Mutations in a nanobody designed against RlmH

The target is the 23S rRNA (pseudouridine(1915)-N(3))-methyltransferase RlmH from Proteiniclasticum.

Target sequence: MLSIMIVTPKTALPSYYESASKEYIKRLKRYCTLSLQSYDDSISLENLLSGYYTIQVSTKGLPKDSVEFSQHLQELSLGGSSKIALLLDVPFDSDDSLSLSSLSLSPELSFVCMLEQLYRAFRIWNHEPYHK

Starting nanobody, numbered sequentially along the chain: QVQLQESGGGLVQAGGSLRLSCAASGIDDDFYNLAWYRQTPGKQRERIAIITLDGKPAYVDSVKGRFTISRDDAKNTMYLQMNSLIPEDTAVYYCNLEDPFSFLGKHFWGRGTQVTVSS

A model of the two together, with the target as the first chain:
Amino acid sequence: MLSIMIVTPKTALPSYYESASKEYIKRLKRYCTLSLQSYDDSISLENLLSGYYTIQVSTKGLPKDSVEFSQHLQELSLGGSSKIALLLDVPFDSDDSLSLSSLSLSPELSFVCMLEQLYRAFRIWNHEPYHK
Amino acid sequence: QVQLQESGGGLVQAGGSLRLSCAASGIDDDFYNLAWYRQTPGKQRERIAIITLDGKPAYVDSVKGRFTISRDDAKNTMYLQMNSLIPEDTAVYYCNLEDPFSFLGKHFWGRGTQVTVSS
Repeated sequence: MLSIMIVTPKTALPSYYESASKEYIKRLKRYCTLSLQSYDDSISLENLLSGYYTIQVSTKGLPKDSVEFSQHLQELSLGGSSKIALLLDVPFDSDDSLSLSSLSLSPELSFVCMLEQLYRAFRIWNHEPYHK
Repeated sequence: QVQLQESGGGLVQAGGSLRLSCAASGIDDDFYNLAWYRQTPGKQRERIAIITLDGKPAYVDSVKGRFTISRDDAKNTMYLQMNSLIPEDTAVYYCNLEDPFSFLGKHFWGRGTQVTVSS
């Protein structure tokens, strides 16, 4: 089972994004071990991310559609990367990059979108209905 | 209704070891972030160790290699093994759970346990 860490800057989540996030996290429990960490100054990113394959998620990353993202996760897993970190607007020299959208989104919406796209990627991977 | 209770603090000579425990109750979800903090008088409380849901530990440089965080999900308990203690480790140690999804990033704290390292 994959281990996935999502790392974000410390940010407050409005209650409506909190509810959506918790729903997708509940659905993701079937597919991965999900950890959510806010970036802060006390523990270095190098210590936090040691042993993870790191993907910077930003508008400047490599664009992928949902099928391509799902395929990338599958390829990482088959290549022996069982621990993946998705970095949302985090200043770190990562192994890889990804763009979910060319549009700038608020950090809170980007986080919810990351969860939704991760869930979609697992549905595609497992040939389960969700992706159209 | 999350409640945290630390134990295992005390007085120890430099070079010695202590094991702190944090018993948690009222945890209905398994996505809370778990951490140990410490506070010396007149300073801000600092996060010194975290453990992710998948069991990945991370530490501040000042304790890395000497302290080990672990968790026992069956007992709802988190541990901090502290080896090679130095007088600078003297502080009140706090167990922490964070709900990263609550408005303003809600934290739950234990009462703290005093660790005193004599020279």

None of these binders has been made or assayed; all structures and effects on binding are predictions.

The first mutant carries E98S in CDR3, where the glutamate only grazes target S38. The binder bearing it is predicted to perform like the reference, meaning the best design so far, here the starting nanobody. The serine makes no lasting contact, although binder F103 now rests against target A12. The charge at this position probably contributes little, and E98 stays.

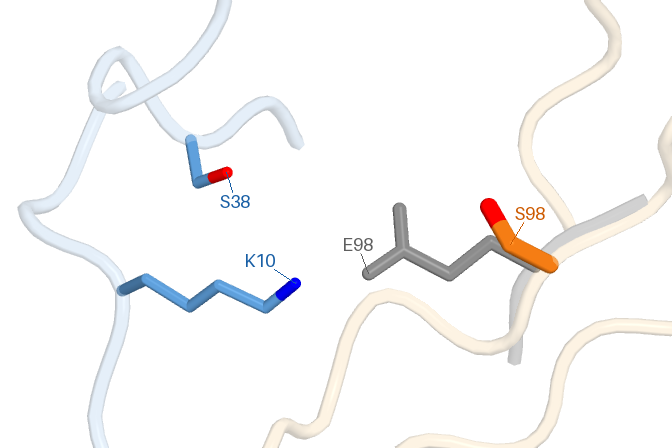
E98S beside target K10 and S38, with the old side chain in gray, the new one in orange and target residues in blue. These views use one predicted model apiece and draw its polar contacts as dashes; some don't hold up in repeat predictions, and the text doesn't count them.

L104W enlarges a CDR3 leucine that lightly brushes target A12. With this mutation, the complex is expected to be about as stable as before. The tryptophan lies against target L13 and hydrogen-bonds to its backbone. These added contacts may only repay the cost of ordering a bulky side chain, and the mutation is not kept.

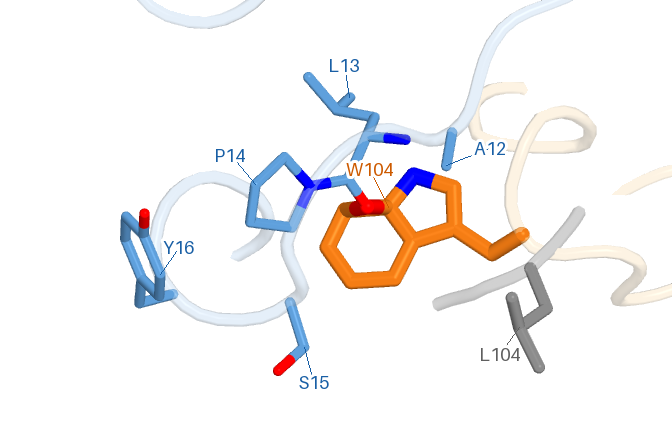
L104W with target A12, L13, P14, S15 and Y16.

S102Q lengthens a CDR3 serine in marginal contact with target L13 and E18. Essentially no change in binding is predicted. The glutamine forms a hydrogen bond to target E18, but such a bond probably gains little over those both groups could make with water. S102 is retained.

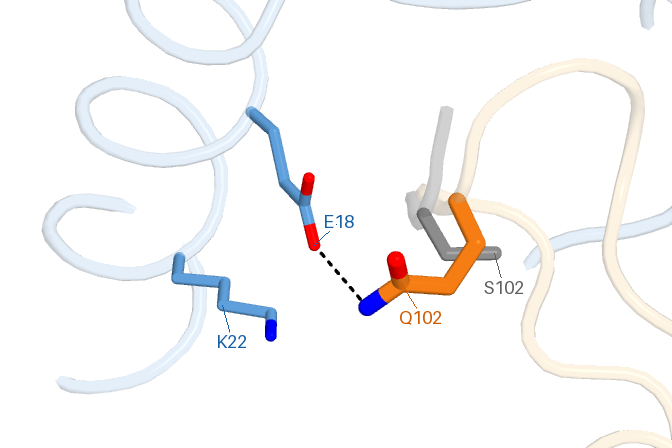
S102Q with target E18 and K22.

The next mutant combines N33W in CDR1 with F101I and H107Y in CDR3. Binder N33 hydrogen-bonds to target Q37 and the backbone of target L36, F101 nestles among target L13, S21, K22, I25, L36 and F111, and H107 has no stable partner. Relative to the reference, these mutations make a far poorer predicted binder. No reliable bound structure emerges, so new contacts cannot be assigned. Crowding at position 33 and loss of the ring at 101 are plausible causes, but the effects cannot be separated, and all three mutations are dropped.

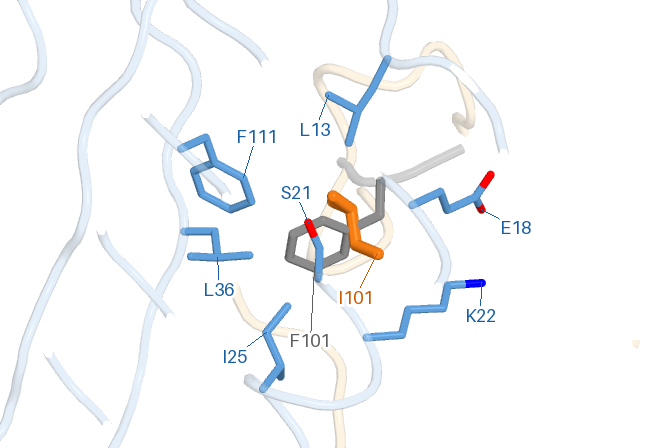
F101I with target L13, K22, I25, L36 and F111.

I50V shortens a CDR2 side chain that sits against target I43. In terms of predicted binding, it is an improvement over the reference. The valine still reaches target I43, while binder framework residue R47 gives up a salt bridge with target D40 to hydrogen-bond to target Q37 and lie against I43. Binder F103 also gains contact with target L13. The smaller side chain may leave room for the arginine to settle while preserving the hydrophobic contact. This mutant becomes the reference.

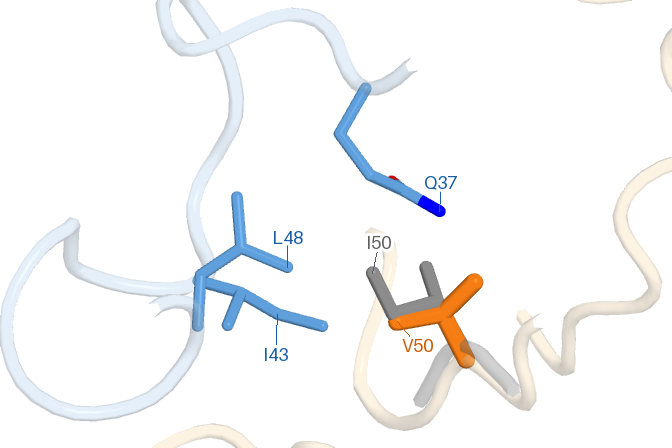
I50V with target Q37, I43 and L48.

F101S replaces the CDR3 phenylalanine, which in this reference contacts target I25, L36 and F111. The binder bearing it is predicted to underperform the reference by a wide margin. The serine touches only target K22. Binder R47 returns from target Q37 to D40 and binder K56 loses its bond to the target L48 backbone, although binder T52 gains contact with target S35. A small polar group probably cannot cover the hydrophobic patch that the ring occupies, and F101 stays.

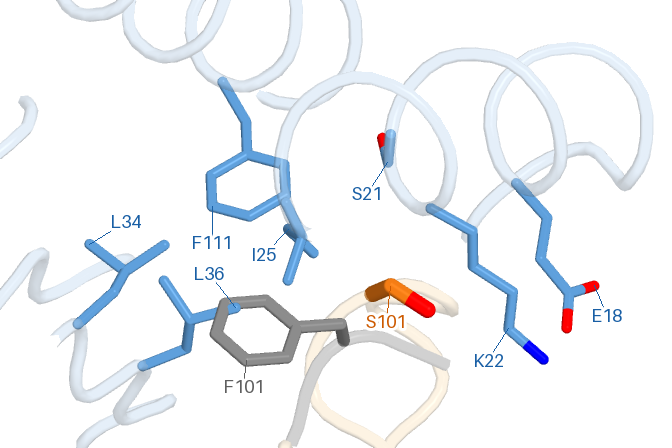
F101S with target K22, I25, L36 and F111.

K56H alters a CDR2 lysine that hydrogen-bonds to the backbone of target N47, L48 and S50 and leans on target S50 and Y52. If the binder acquires it, the complex is expected to be more stable. The histidine keeps the backbone bond to target L48 and the contact with target Y52, and binder T52 now meets target S35. A compact ring may fit beside the tyrosine with less loss of flexibility than lysine does, which could outweigh the lost hydrogen bonds. K56H joins I50V in the reference.

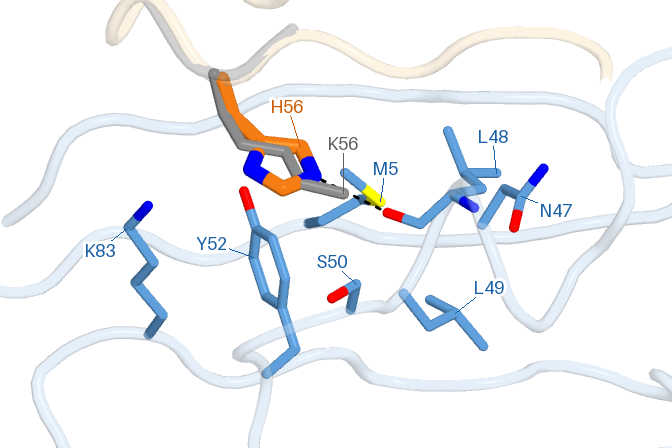
K56H with target N47, L48, S50, Y52 and K83.

L104F places a ring at a CDR3 position where the leucine now has no persistent target contact. The computed change in binding is negligible. The phenylalanine settles against target T11 and L13, and binder F31 gains contact with target K29. As with tryptophan, reaching this target loop seems to be worth little, and the reference is unchanged.

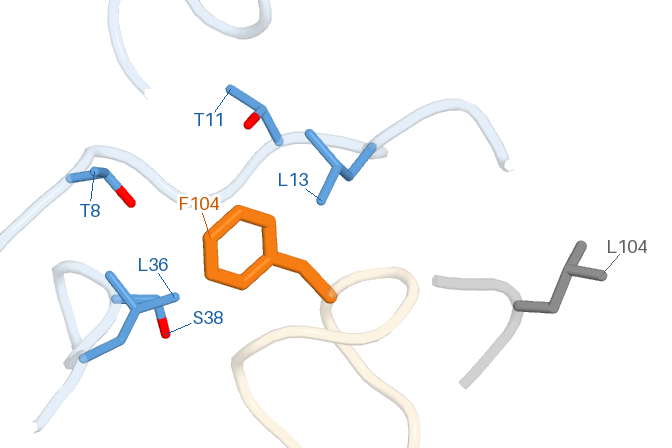
L104F with target T8, T11, L13, L36 and S38, the old binder superposed on the new pose.

N33H exchanges the CDR1 asparagine that bonds to target Q37 and the target L36 backbone. Relative to the reference, it makes the nanobody a poorer predicted binder. The histidine keeps the backbone bond and presses against target L36, but the bond to Q37 is gone. Binder R47 also moves its salt bridge from target D41 to D40. The small amide probably suits the geometry of this target strand better than a ring does, and N33 is retained.

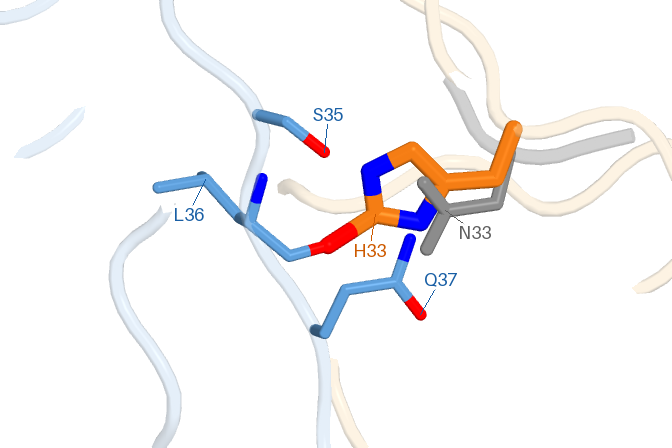
N33H with target S35, L36 and Q37.

F101Y adds a hydroxyl to the CDR3 ring, which here contacts target L13, S21, K22, I25, L36 and F111. For predicted binding, this is neither a gain nor a loss. The tyrosine lies against target E18 and K22 on the helix, giving up the hydrophobic partners, and the contacts alone do not explain why this costs nothing. The contrast with serine suggests that a large ring can cover useful surface in more than one position. The reference stays as it is.

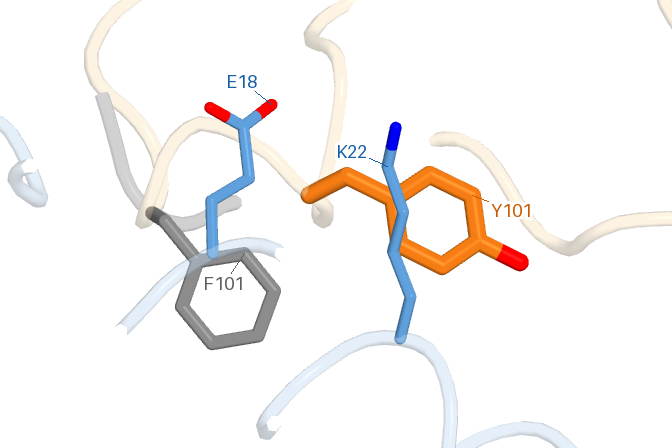
F101Y with target E18 and K22, the old binder superposed on the new pose.

F103I replaces a CDR3 phenylalanine resting on target L13 and P14. The binder bearing it is predicted to match the reference. The isoleucine only skims target A12 through S15 and E18. Loosening contact with this loop thus appears to matter as little as adding to it, and F103 stays.

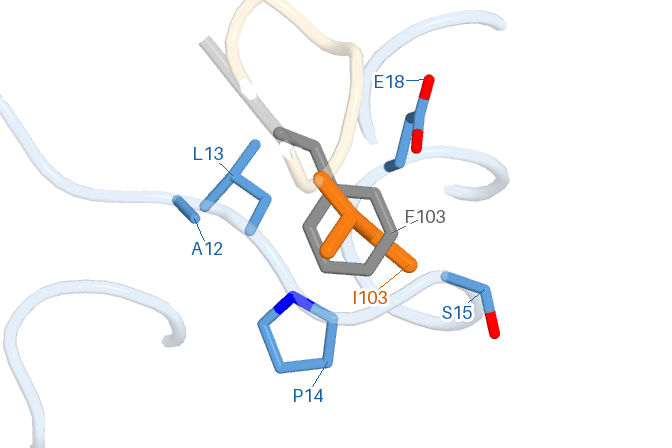
F103I with target A12, L13, P14, S15 and E18.

Another mutant combines N33G in CDR1 with D54K and H56Y in CDR2. Binder N33 bonds to target L36 and Q37, D54 hydrogen-bonds to target S3 and touches target T33, and H56 engages the target L48 backbone and Y52. With these mutations, the complex is expected to be far less stable. The binder cannot be placed on the target with confidence. Glycine removes the bonding amide, lysine reverses a charge in the vicinity of target K83, and tyrosine may be too large for the histidine site. Any of these could contribute, and none is adopted.

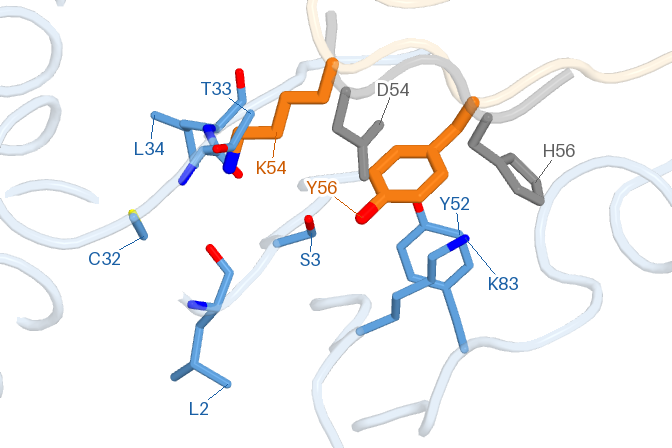
H56Y and D54K with target S3, T33, Y52 and K83, the mutant superposed on the earlier design's pose.

P100L, F101Y and L104F come together in CDR3. Binder P100 touches target L36, F101 occupies the patch around target I25, L36 and F111, and L104 has no steady partner. The predicted change in binding is an increase. L100 keeps the contact with target L36, Y101 lies on target K22 and I25, and F104 reaches target T8, L36, Q37 and S38. Binder H56 gains a hydrogen bond to target K83, and binder D99 no longer sits near the like charge of target E18.

F101Y and L104F are each neutral alone, so the gain seems to require P100L or the combination. Removing the proline may let the loop rearrange and bring F104 onto the target strands, but P100L is never examined by itself. All three mutations enter the reference.

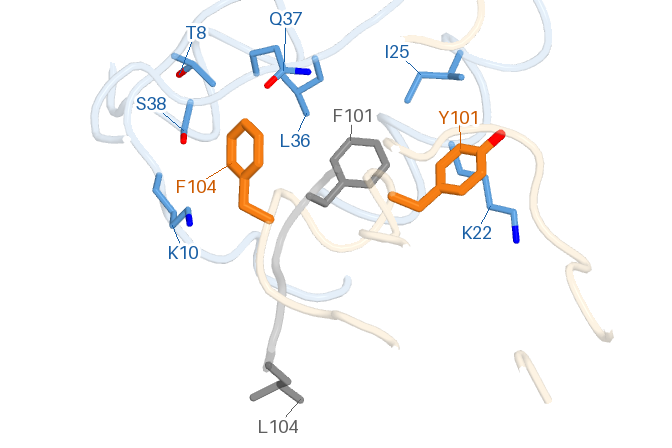
F101Y and L104F with target T8, K22, I25, L36, Q37 and S38, the old binder superposed on the new pose.

A58R puts a long, charged side chain in place of a CDR2 alanine that abuts target L48. Relative to the reference, it yields a much poorer predicted binder. No dependable bound arrangement is found. The alanine probably occupies a tight, nonpolar space that cannot accommodate arginine, and it is retained.

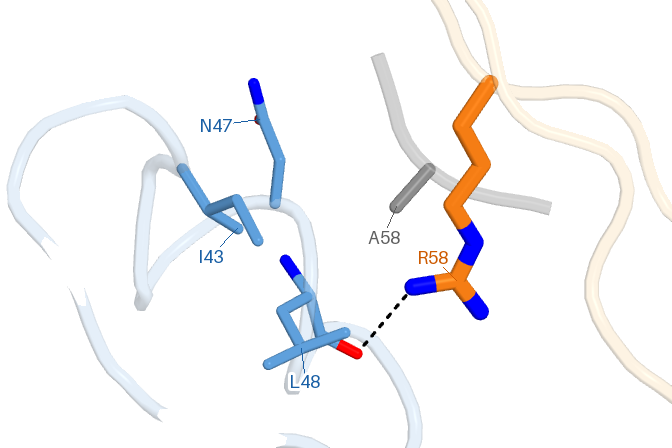
A58R with target I43, N47 and L48.

F31L in CDR1 is combined with L100Y and S102F in CDR3. Binder F31 lies across target I25, L34, S35 and L36, L100 touches target L36, and S102 just reaches target E18. In terms of predicted binding, the set is a step backward. L31 loses target S35, whereas Y100 adds hydrogen bonds to the backbone of target L36 and S38, and the F102 backbone bonds to target K22. Binder F104 gains target L13, but the bonds from binder N33 to target Q37 and from binder H56 to target K83 disappear. The new contacts may come at the expense of better ones, though no single mutation can be blamed. The set is discarded.

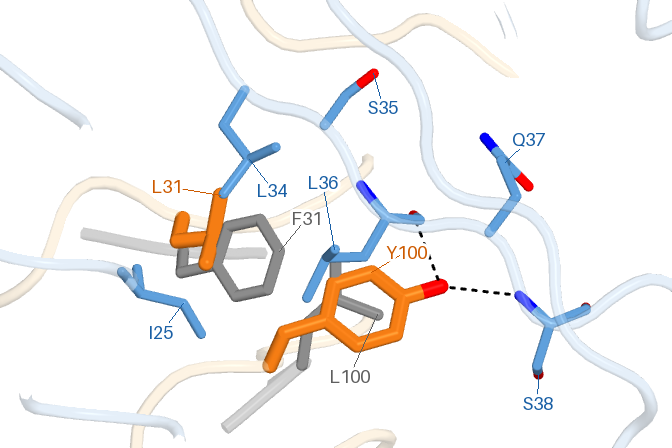
F31L and L100Y with target I25 and L34 through S38.

D30N, A58N and Y101V alter one position in each CDR. Binder D30 forms a salt bridge with target K29, A58 meets target L48, and Y101 rests on target K22 and I25. The binder bearing these mutations is predicted to fall far short of the reference. Its placement is too uncertain to reveal new contacts. The lost charge, a polar group beside a leucine and the missing ring are all possible causes, and the reference is kept.

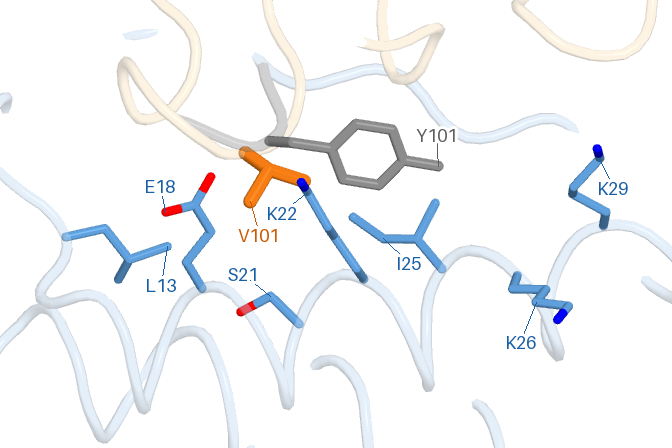
Y101V with target E18, S21, K22, I25 and K29.

The best design overall carries I50V, K56H, P100L, F101Y and L104F. It is predicted to bind far better than the starting nanobody, and its interface is modelled with confidence.

Final sequence: QVQLQESGGGLVQAGGSLRLSCAASGIDDDFYNLAWYRQTPGKQRERIAVITLDGHPAYVDSVKGRFTISRDDAKNTMYLQMNSLIPEDTAVYYCNLEDLYSFFGKHFWGRGTQVTVSS

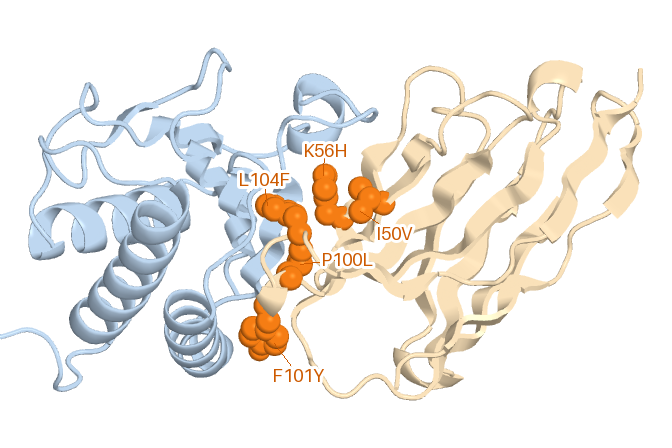
The whole final complex, with the target in pale blue, the binder in pale orange and side chains that differ from the start as orange spheres.

The predictions favor a binder that covers the surface around target I25 and L36 with large hydrophobic or aromatic side chains, supplied here by F31, L100, Y101, F103 and F104. Binder position 101 accepts phenylalanine or tyrosine, and phenylalanine at 104 accompanies a gain only alongside the mutations at 100 and 101. Near target I43, L48 and Y52, compact residues are preferred: valine at binder position 50, histidine at 56 and alanine at 58. Asparagine at 33 provides hydrogen bonds to target L36 and Q37. Further polar contacts in the model link binder D30 to target K29, binder D54 to target S3, binder R47 to target Q37 and D41, and binder Y59, D61 and K64 to target N47.

The predictions disfavor serine at binder position 101, arginine at 58 and, less severely, histidine at 33. Extra contacts with the target loop around L13 or with target E18 offer little by themselves, and added hydrogen bonds are no assurance of stronger predicted binding when established contacts are lost.